The target was an acylphosphatase from unclassified Rickettsiales.

Target sequence: MIRKRRNLKCTIFGKVQGVGFRAWVRKNAIKKNIYGWVMNNENGTVELEANGNDYELEGFLDDLKKGSFFSTVKKVEYKYIKFRKLDNFKIVTN

Starting nanobody, numbered sequentially along the chain: QVKLEESGGGSVQAGGSLRLSCAASGHGFIFMAMGWFRQVPGKEREGVARIILADGETWYADSVRDRFTISQDNAKNTVYLQMNSLKLEDTAIYYCTLLASTRDDPDDDLDVWGQGTQVTVSS

This is the structural model for those sequences.
């Protein structure tokens, strides 16, 4: 069975900055064979793009909705976007 | 490196109280958050409570809300879990956990766990 890869764009709301959340996201992404990036936005949200198959992305999205122990995730806004190749999952700073 | 010193466990009758403490130490680290997980043998660990050290924001599992209180003494890098109105189902091993980072690499987080403290509640 060929598993088609898709791209997911998320914005994560809550207590998600200054609590190790980006590192936690990266660890979970690597475990699930997800490529992409995560960064803190100036408005206090966390933004990411993830590439994976449907199984990998569904599990990853579930993790994001639960959040890490030290974070509080209030909402995950997400949408599927146009496919593009992404590098090994990394934390981006602007 | 980073170490956690746990204390305060023990046995108590239902309805009683216990206070756990956890002190963090480690040169060159910023301590960001602390809290407790608990584990009943044969079950997965569950989060109990945590506090963000910079602003004092707390979180509690629904099962302990209004009975347990987490607080901090930042001068000692120590957090406390006051456990009131204890129930039989609170019997577990309680693990202190710490989120730390180095001053030089804010993306290099360290999640540290204590050895665990037994809490036993009896009827």
């Amino acid at each position: 069975m060929i598993r088609k890869r898709r791209n997911l764009k998320c914005t994560i709301f809550g207590k998600v900055q200054g609590v190790g959340f980006r590192a936690w996201v990266r660890k979970n992404a690597i475990k699930k064979n997800i490529y992409g990036w995560v960064m803190n936005n100036e408005n206090g949200t966390v933004e990411l793009e993830a590439n994976g198959n449907d199984y990998e992305l569904e599990g990853f999205l579930d993790d994001l909705k639960k959040g890490s122990f030290f974070s509080t995730v209030k909402k995950v806004e997400y949408k599927y976007i146009k496919f593009r190749k992404l590098d090994n999952f990394k934390i981006v700073t602007n | 490196q980073v170490k956690l010193e746990e204390s305060g466990g023990g046995s108590v009758q239902a309805g009683g109280s216990l206070r756990l403490s956890c002190a963090a130490s480690g040169h060159g680290f910023i301590f960001m958050a602390m809290g407790w997980f608990r584990q009943v043998p044969g079950k997965e660990r569950e989060g109990v409570a945590r506090i963000i050290l910079a602003d004092g924001e707390t979180w509690y599992a629904d099962s302990v809300r209004d009975r347990f209180t987490i607080s901090q003494d930042n001068a000692k890098n120590t957090v406390y879990l006051q456990m009131n109105s204890l129930k039989l189902e609170d019997t577990a091993i309680y693990y202190c956990t710490l989120l730390a980072s180095t001053r030089d690499d804010p993306d290099d987080d360290l999640d540290v766990w204590g050895q665990g403290t037994q809490v036993t509640v009896s009827s």

All structures and effects on binding described here were predicted by computer, and none was measured.

Step 1 made the binder replacements A33->F in CDR1 and D111->S in CDR3. A33 had rested against target F70, which D111 only grazed. The modelled interaction became much weaker, and no reliable binding arrangement emerged. A phenylalanine ring may have been too large for the space beside F70, although the loss of the aspartate could also have mattered.

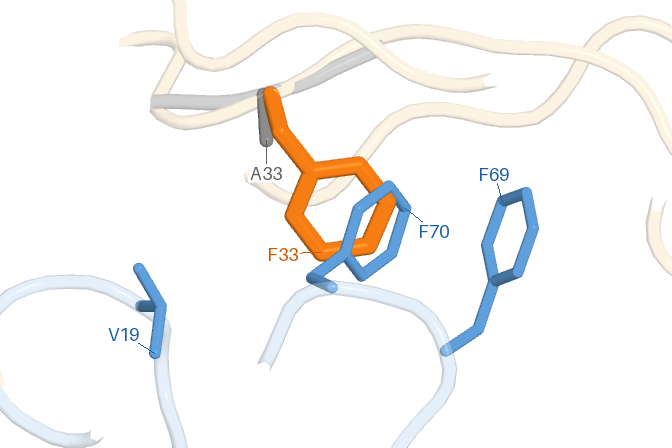
A33->F laid onto the earlier pose near target V19, F69 and F70, with the old side chain gray, the new one orange and target residues blue. Throughout, dashed lines are the polar contacts of just the one model drawn; some don't hold up in repeat predictions, and the text doesn't count them.

Step 2 combined G35->H in CDR1 with I52->Y in CDR2. G35 had lain at the edge of target F69 and F70, and I52 had packed against target K15. The pair was computed to be highly unfavorable. The binder could not be placed with confidence, perhaps because the added rings crowded the target's loop.

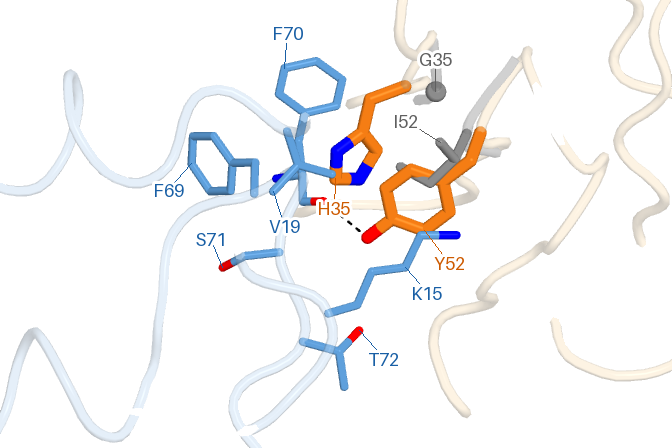
I52->Y and G35->H near target K15, F69 and F70.

Step 3 tried L99->F and D109->A, both in CDR3. L99 had contacted target V19 and F70, while D109 had leaned on target A23. The modelled interaction weakened sharply, leaving the geometry of the complex uncertain. Either extra bulk at the hydrophobic patch or the missing negative charge could have been responsible.

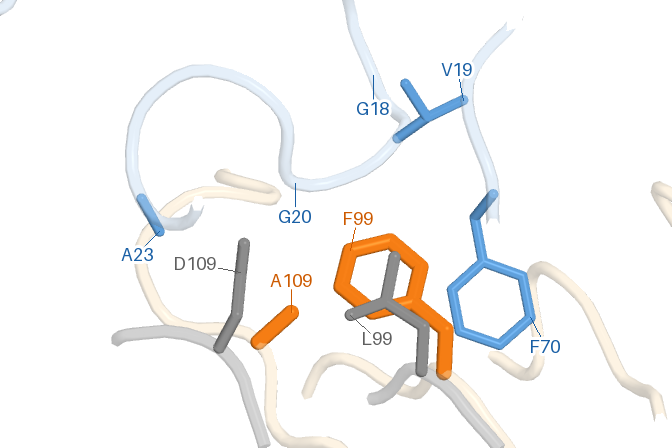
L99->F and D109->A near target V19, A23 and F70.

Step 4 introduced R50->Y and W59->I in CDR2. R50 had packed against target F69 and F70 and formed hydrogen bonds to the F69 backbone and to T72; W59 had also lain against F69. These replacements were computed to be very unfavorable, and no dependable pose was found. Tyrosine probably could not reproduce arginine's hydrogen bonding, and isoleucine offered the F69 ring less surface than tryptophan.

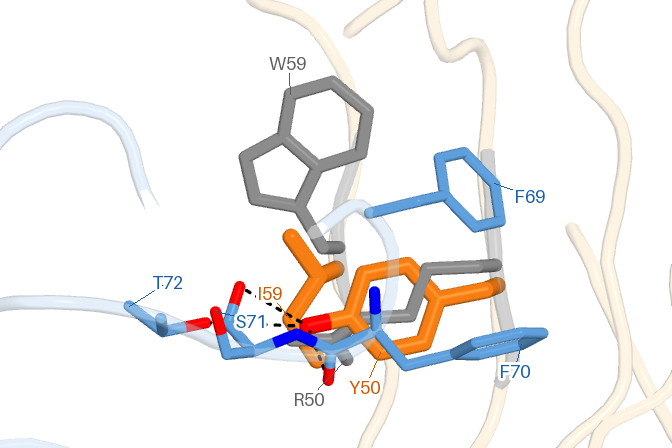
R50->Y and W59->I beside target F69, F70 and T72.

Step 5 paired R50->E with L99->G, changing the binder's hydrogen-bond donor to target F69 and T72 and its nonpolar contact with V19 and F70. The result was a far weaker modelled interaction, with no trustworthy placement. Glutamate normally cannot donate a hydrogen bond to a backbone carbonyl, and glycine has no side chain to pack, so both were plausible causes.

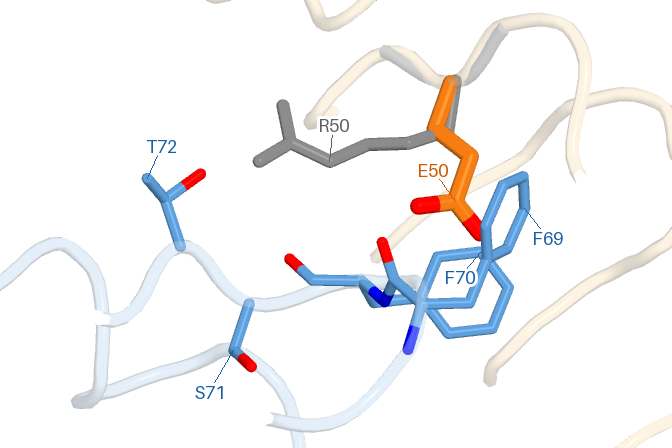
R50->E laid onto the earlier pose beside target F69, F70 and T72.

Step 6 made M32->I and A33->G in CDR1, where M32 had touched target G18 and V19, and A33 had touched F70. The modelled interaction got stronger, and this variant became the best design so far. I32 kept the V19 contact, while G33 only brushed F70. Elsewhere, binder I52 gained contact with F70, T97 lost it, and L99 left V19. Removing the methyl group may have let F70 settle differently, but the two replacements could not be credited separately.

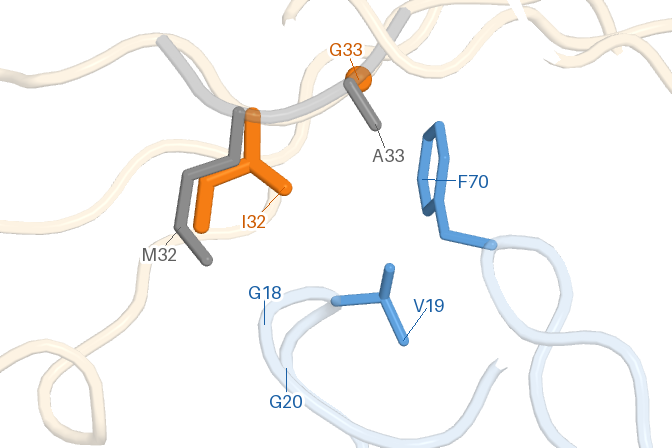
M32->I and A33->G near target G18, V19 and F70.

Step 7, built on that design, tested I32->A and D55->Y. I32 had packed against target V19, and D55 in CDR2 had formed a salt bridge with target K15. The combination was computed to be strongly unfavorable. A32 merely skimmed G18, Y55 found no lasting partner, and binder I52 lost K15, although L99 regained V19. Giving up both a nonpolar contact and a charge pair probably explained the decline.

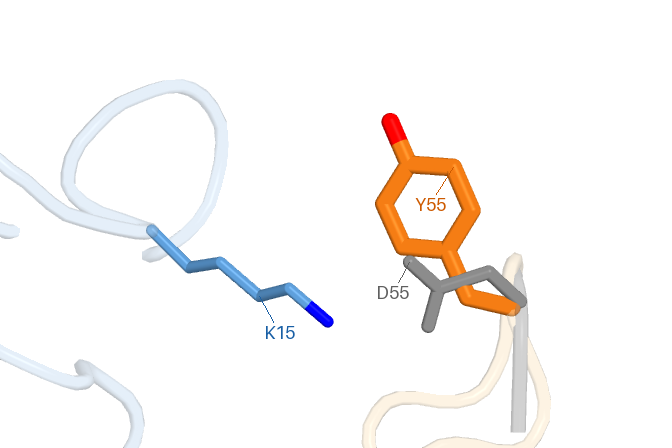
D55->Y beside target K15.

Step 8 brought in G35->D and L99->I. The glycine had made only marginal contact with target F69 and F70, and the leucine had packed on F70. The modelled interaction was much weaker than in the best design so far, and the pose was unresolved. A charge beside two aromatic rings may have been costly, though the altered branching at binder position 99 could have contributed.

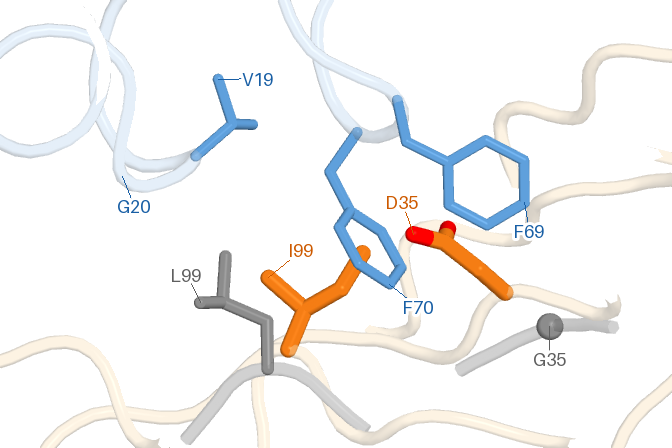
L99->I and G35->D laid onto the earlier pose near target V19, F69 and F70.

Step 9 joined I52->V to L99->F. By then I52 spanned target K15, V19 and F70, while L99 met F70. This pairing was computed to be very unfavorable. F99 reached V19 and G20 as well as F70, and binder E57 gained a hydrogen bond to target T72. However, V52 retained only a faint touch on F70, and binder D107 lost target I91. The new contacts apparently did not make up for those lost.

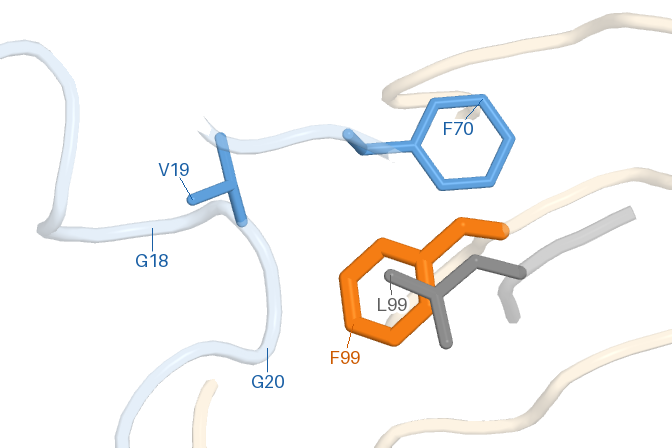
L99->F near target V19, G20 and F70.

Step 10 applied G33->I and W59->M, at binder positions that had grazed target F70 and packed against F69, respectively. The modelled interaction got much weaker. I33 contacted V19 and F70, M59 stayed on F69, and framework residue F37 picked up F70. The pose shifted, however: binder R50 lost hydrogen bonds to target T72 and the S71 backbone, and I52 lost V19. Bulk at position 33 may have displaced the binder, consistent with step 1, although the methionine's share was unknown.

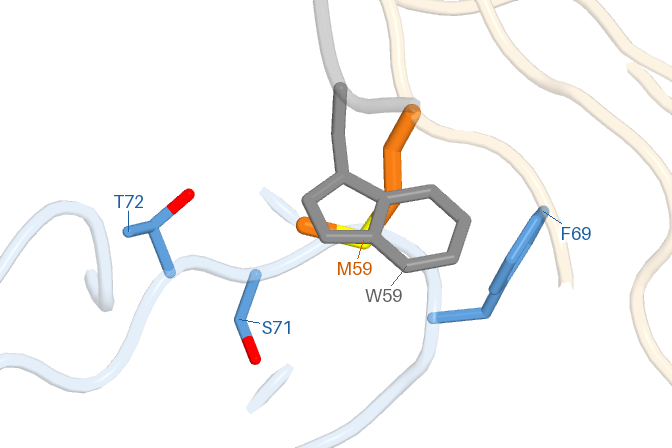
W59->M near target F69, S71 and T72.

Step 11 made R50->L and D107->Y. Besides its aromatic contacts, R50 had been hydrogen-bonded to target T72 and the backbone of F69 and S71. D107 in CDR3 had paired with target R22 and touched I91. The computed effect was highly unfavorable. L50 still packed on F69 and F70, and Y107 on I91, but their polar links were gone, and binder I52 lost K15 and V19. Packing alone seemed insufficient at one or both positions.

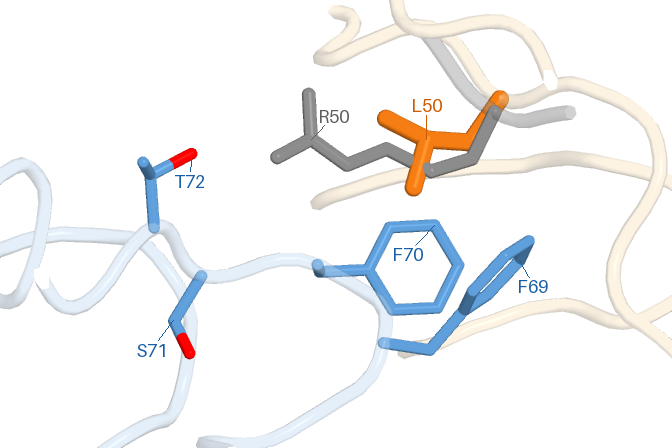
R50->L beside target F69, F70, S71 and T72.

Step 12 tried T97->A and D107->N in CDR3. T97 had sat against target F69, and D107 had held the salt bridge to R22 while contacting I91. The modelled interaction got weaker. A97 made only glancing contact with F70, N107 kept I91 without the salt bridge, and binder I52 lost V19. Since asparagine is close to aspartate in shape, the missing charge was a likely factor, alongside the lost F69 contact.

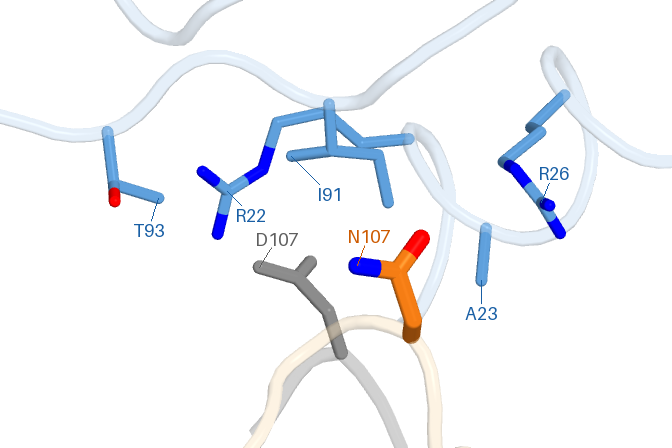
D107->N near target R22 and I91.

Step 13 combined D55->L with L99->M, replacing the binder's salt-bridge partner for target K15 and a side chain resting on F70. Together they were computed to be strongly unfavorable. M99 still met F70 and binder D109 gained contact with target A23, but L55 had no stable contact. As in step 7, I52 also lost K15, suggesting that D55 helped hold the lysine in place.

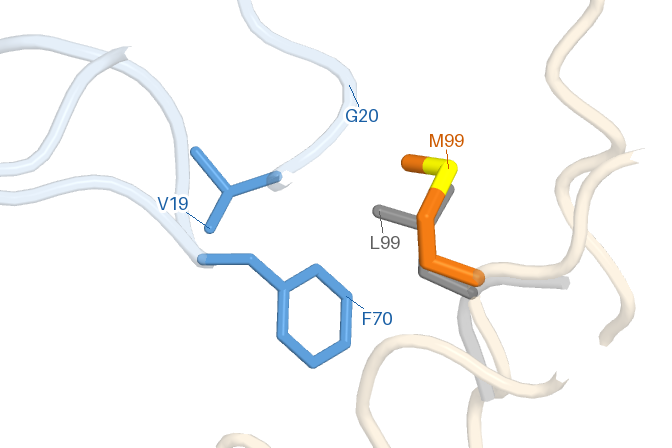
L99->M near target V19, G20 and F70.

Step 14 introduced E57->D in CDR2 and S101->A in CDR3. E57 had packed against target K15 and formed a salt bridge with it, whereas S101 had no persistent target contact. The pair was computed to be favorable and was carried forward in the best design so far. D57 still touched K15, without the salt bridge, and A101 made no steady contact. The contacts did not explain the gain.

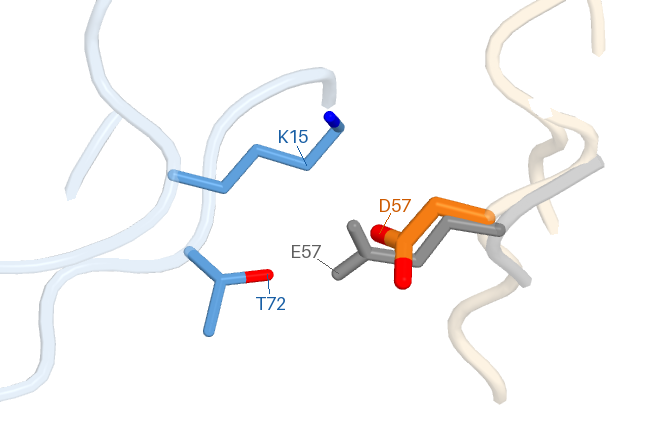
E57->D near target K15 and T72.

Step 15 tested T97->L and L99->V, whose original side chains had packed against target F69 and F70, respectively. The modelled interaction weakened greatly. Both new residues contacted F70, and binder position 97 no longer met F69. The rings may have needed a particular fit that other nonpolar shapes did not supply.

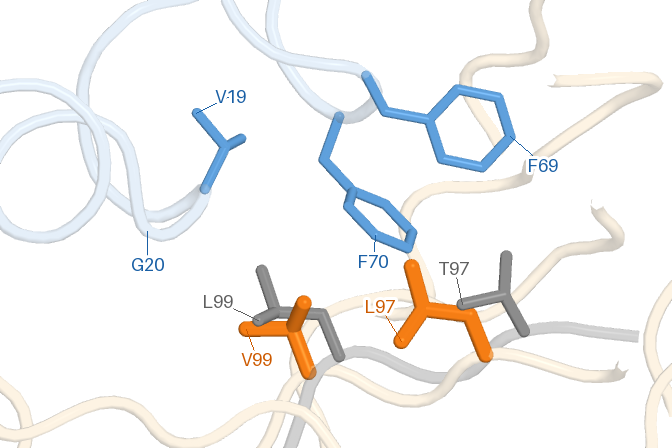
T97->L and L99->V near target F69 and F70.

Step 16 made I32->Y and D57->S, where I32 had rested on target V19 and D57 on K15. This was computed to be very unfavorable. S57 formed a hydrogen bond to K15, but Y32 only brushed G18 and binder I52 lost K15. The hydrogen bond probably could not offset the lost packing and the reduced negative charge near the lysine.

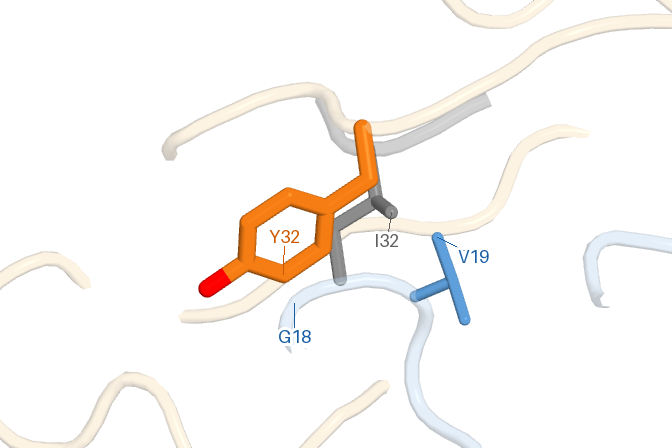
I32->Y near target G18 and V19.

The best design overall came from step 14 and carried M32->I, A33->G, E57->D and S101->A. Its modelled interaction was much stronger than that of the starting nanobody, and its interface was predicted with confidence.

Final sequence: QVKLEESGGGSVQAGGSLRLSCAASGHGFIFIGMGWFRQVPGKEREGVARIILADGDTWYADSVRDRFTISQDNAKNTVYLQMNSLKLEDTAIYYCTLLAATRDDPDDDLDVWGQGTQVTVSS

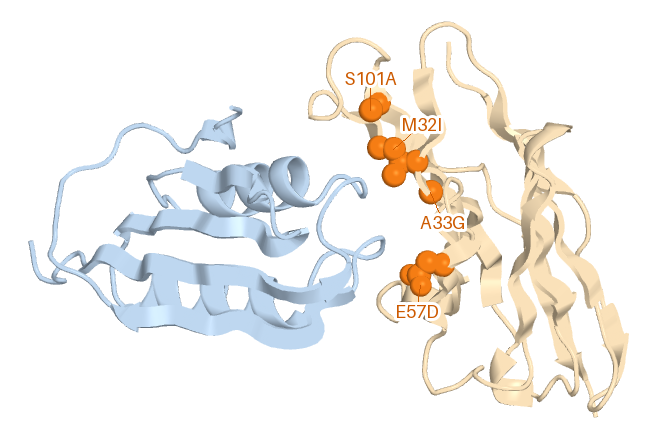
The whole final complex, with the target pale blue, the binder pale orange and the side chains that differ from the start as orange spheres.

The predictions favored a binder that fitted closely around target F69, F70 and V19. Binder F37, W59 and T97 met F69, L99 met F70, I32 met V19, and I52 bridged V19, F70 and K15. Medium-sized aliphatic side chains suited positions 32, 52 and 99, with exact shape apparently important, while glycine at 33 and 35 seemed to leave room for the rings. R50 combined packing on both rings with hydrogen bonds to the F69 backbone and T72, and every variant lacking it fared far worse.

Around that core, the predictions favored acidic binder residues facing the target's positive charges: D55 and D57 at K15, D107 at R22, and D109 and D111, which both formed salt bridges with K27 in the final model. They argued against bulk at binder positions 33 and 35, against replacing R50, against neutralizing D55 or D107, and against side chains at 32 that lost V19. Because every step changed two residues, these preferences were inferred from pairs, and the best-supported ones were those that recurred with different partners.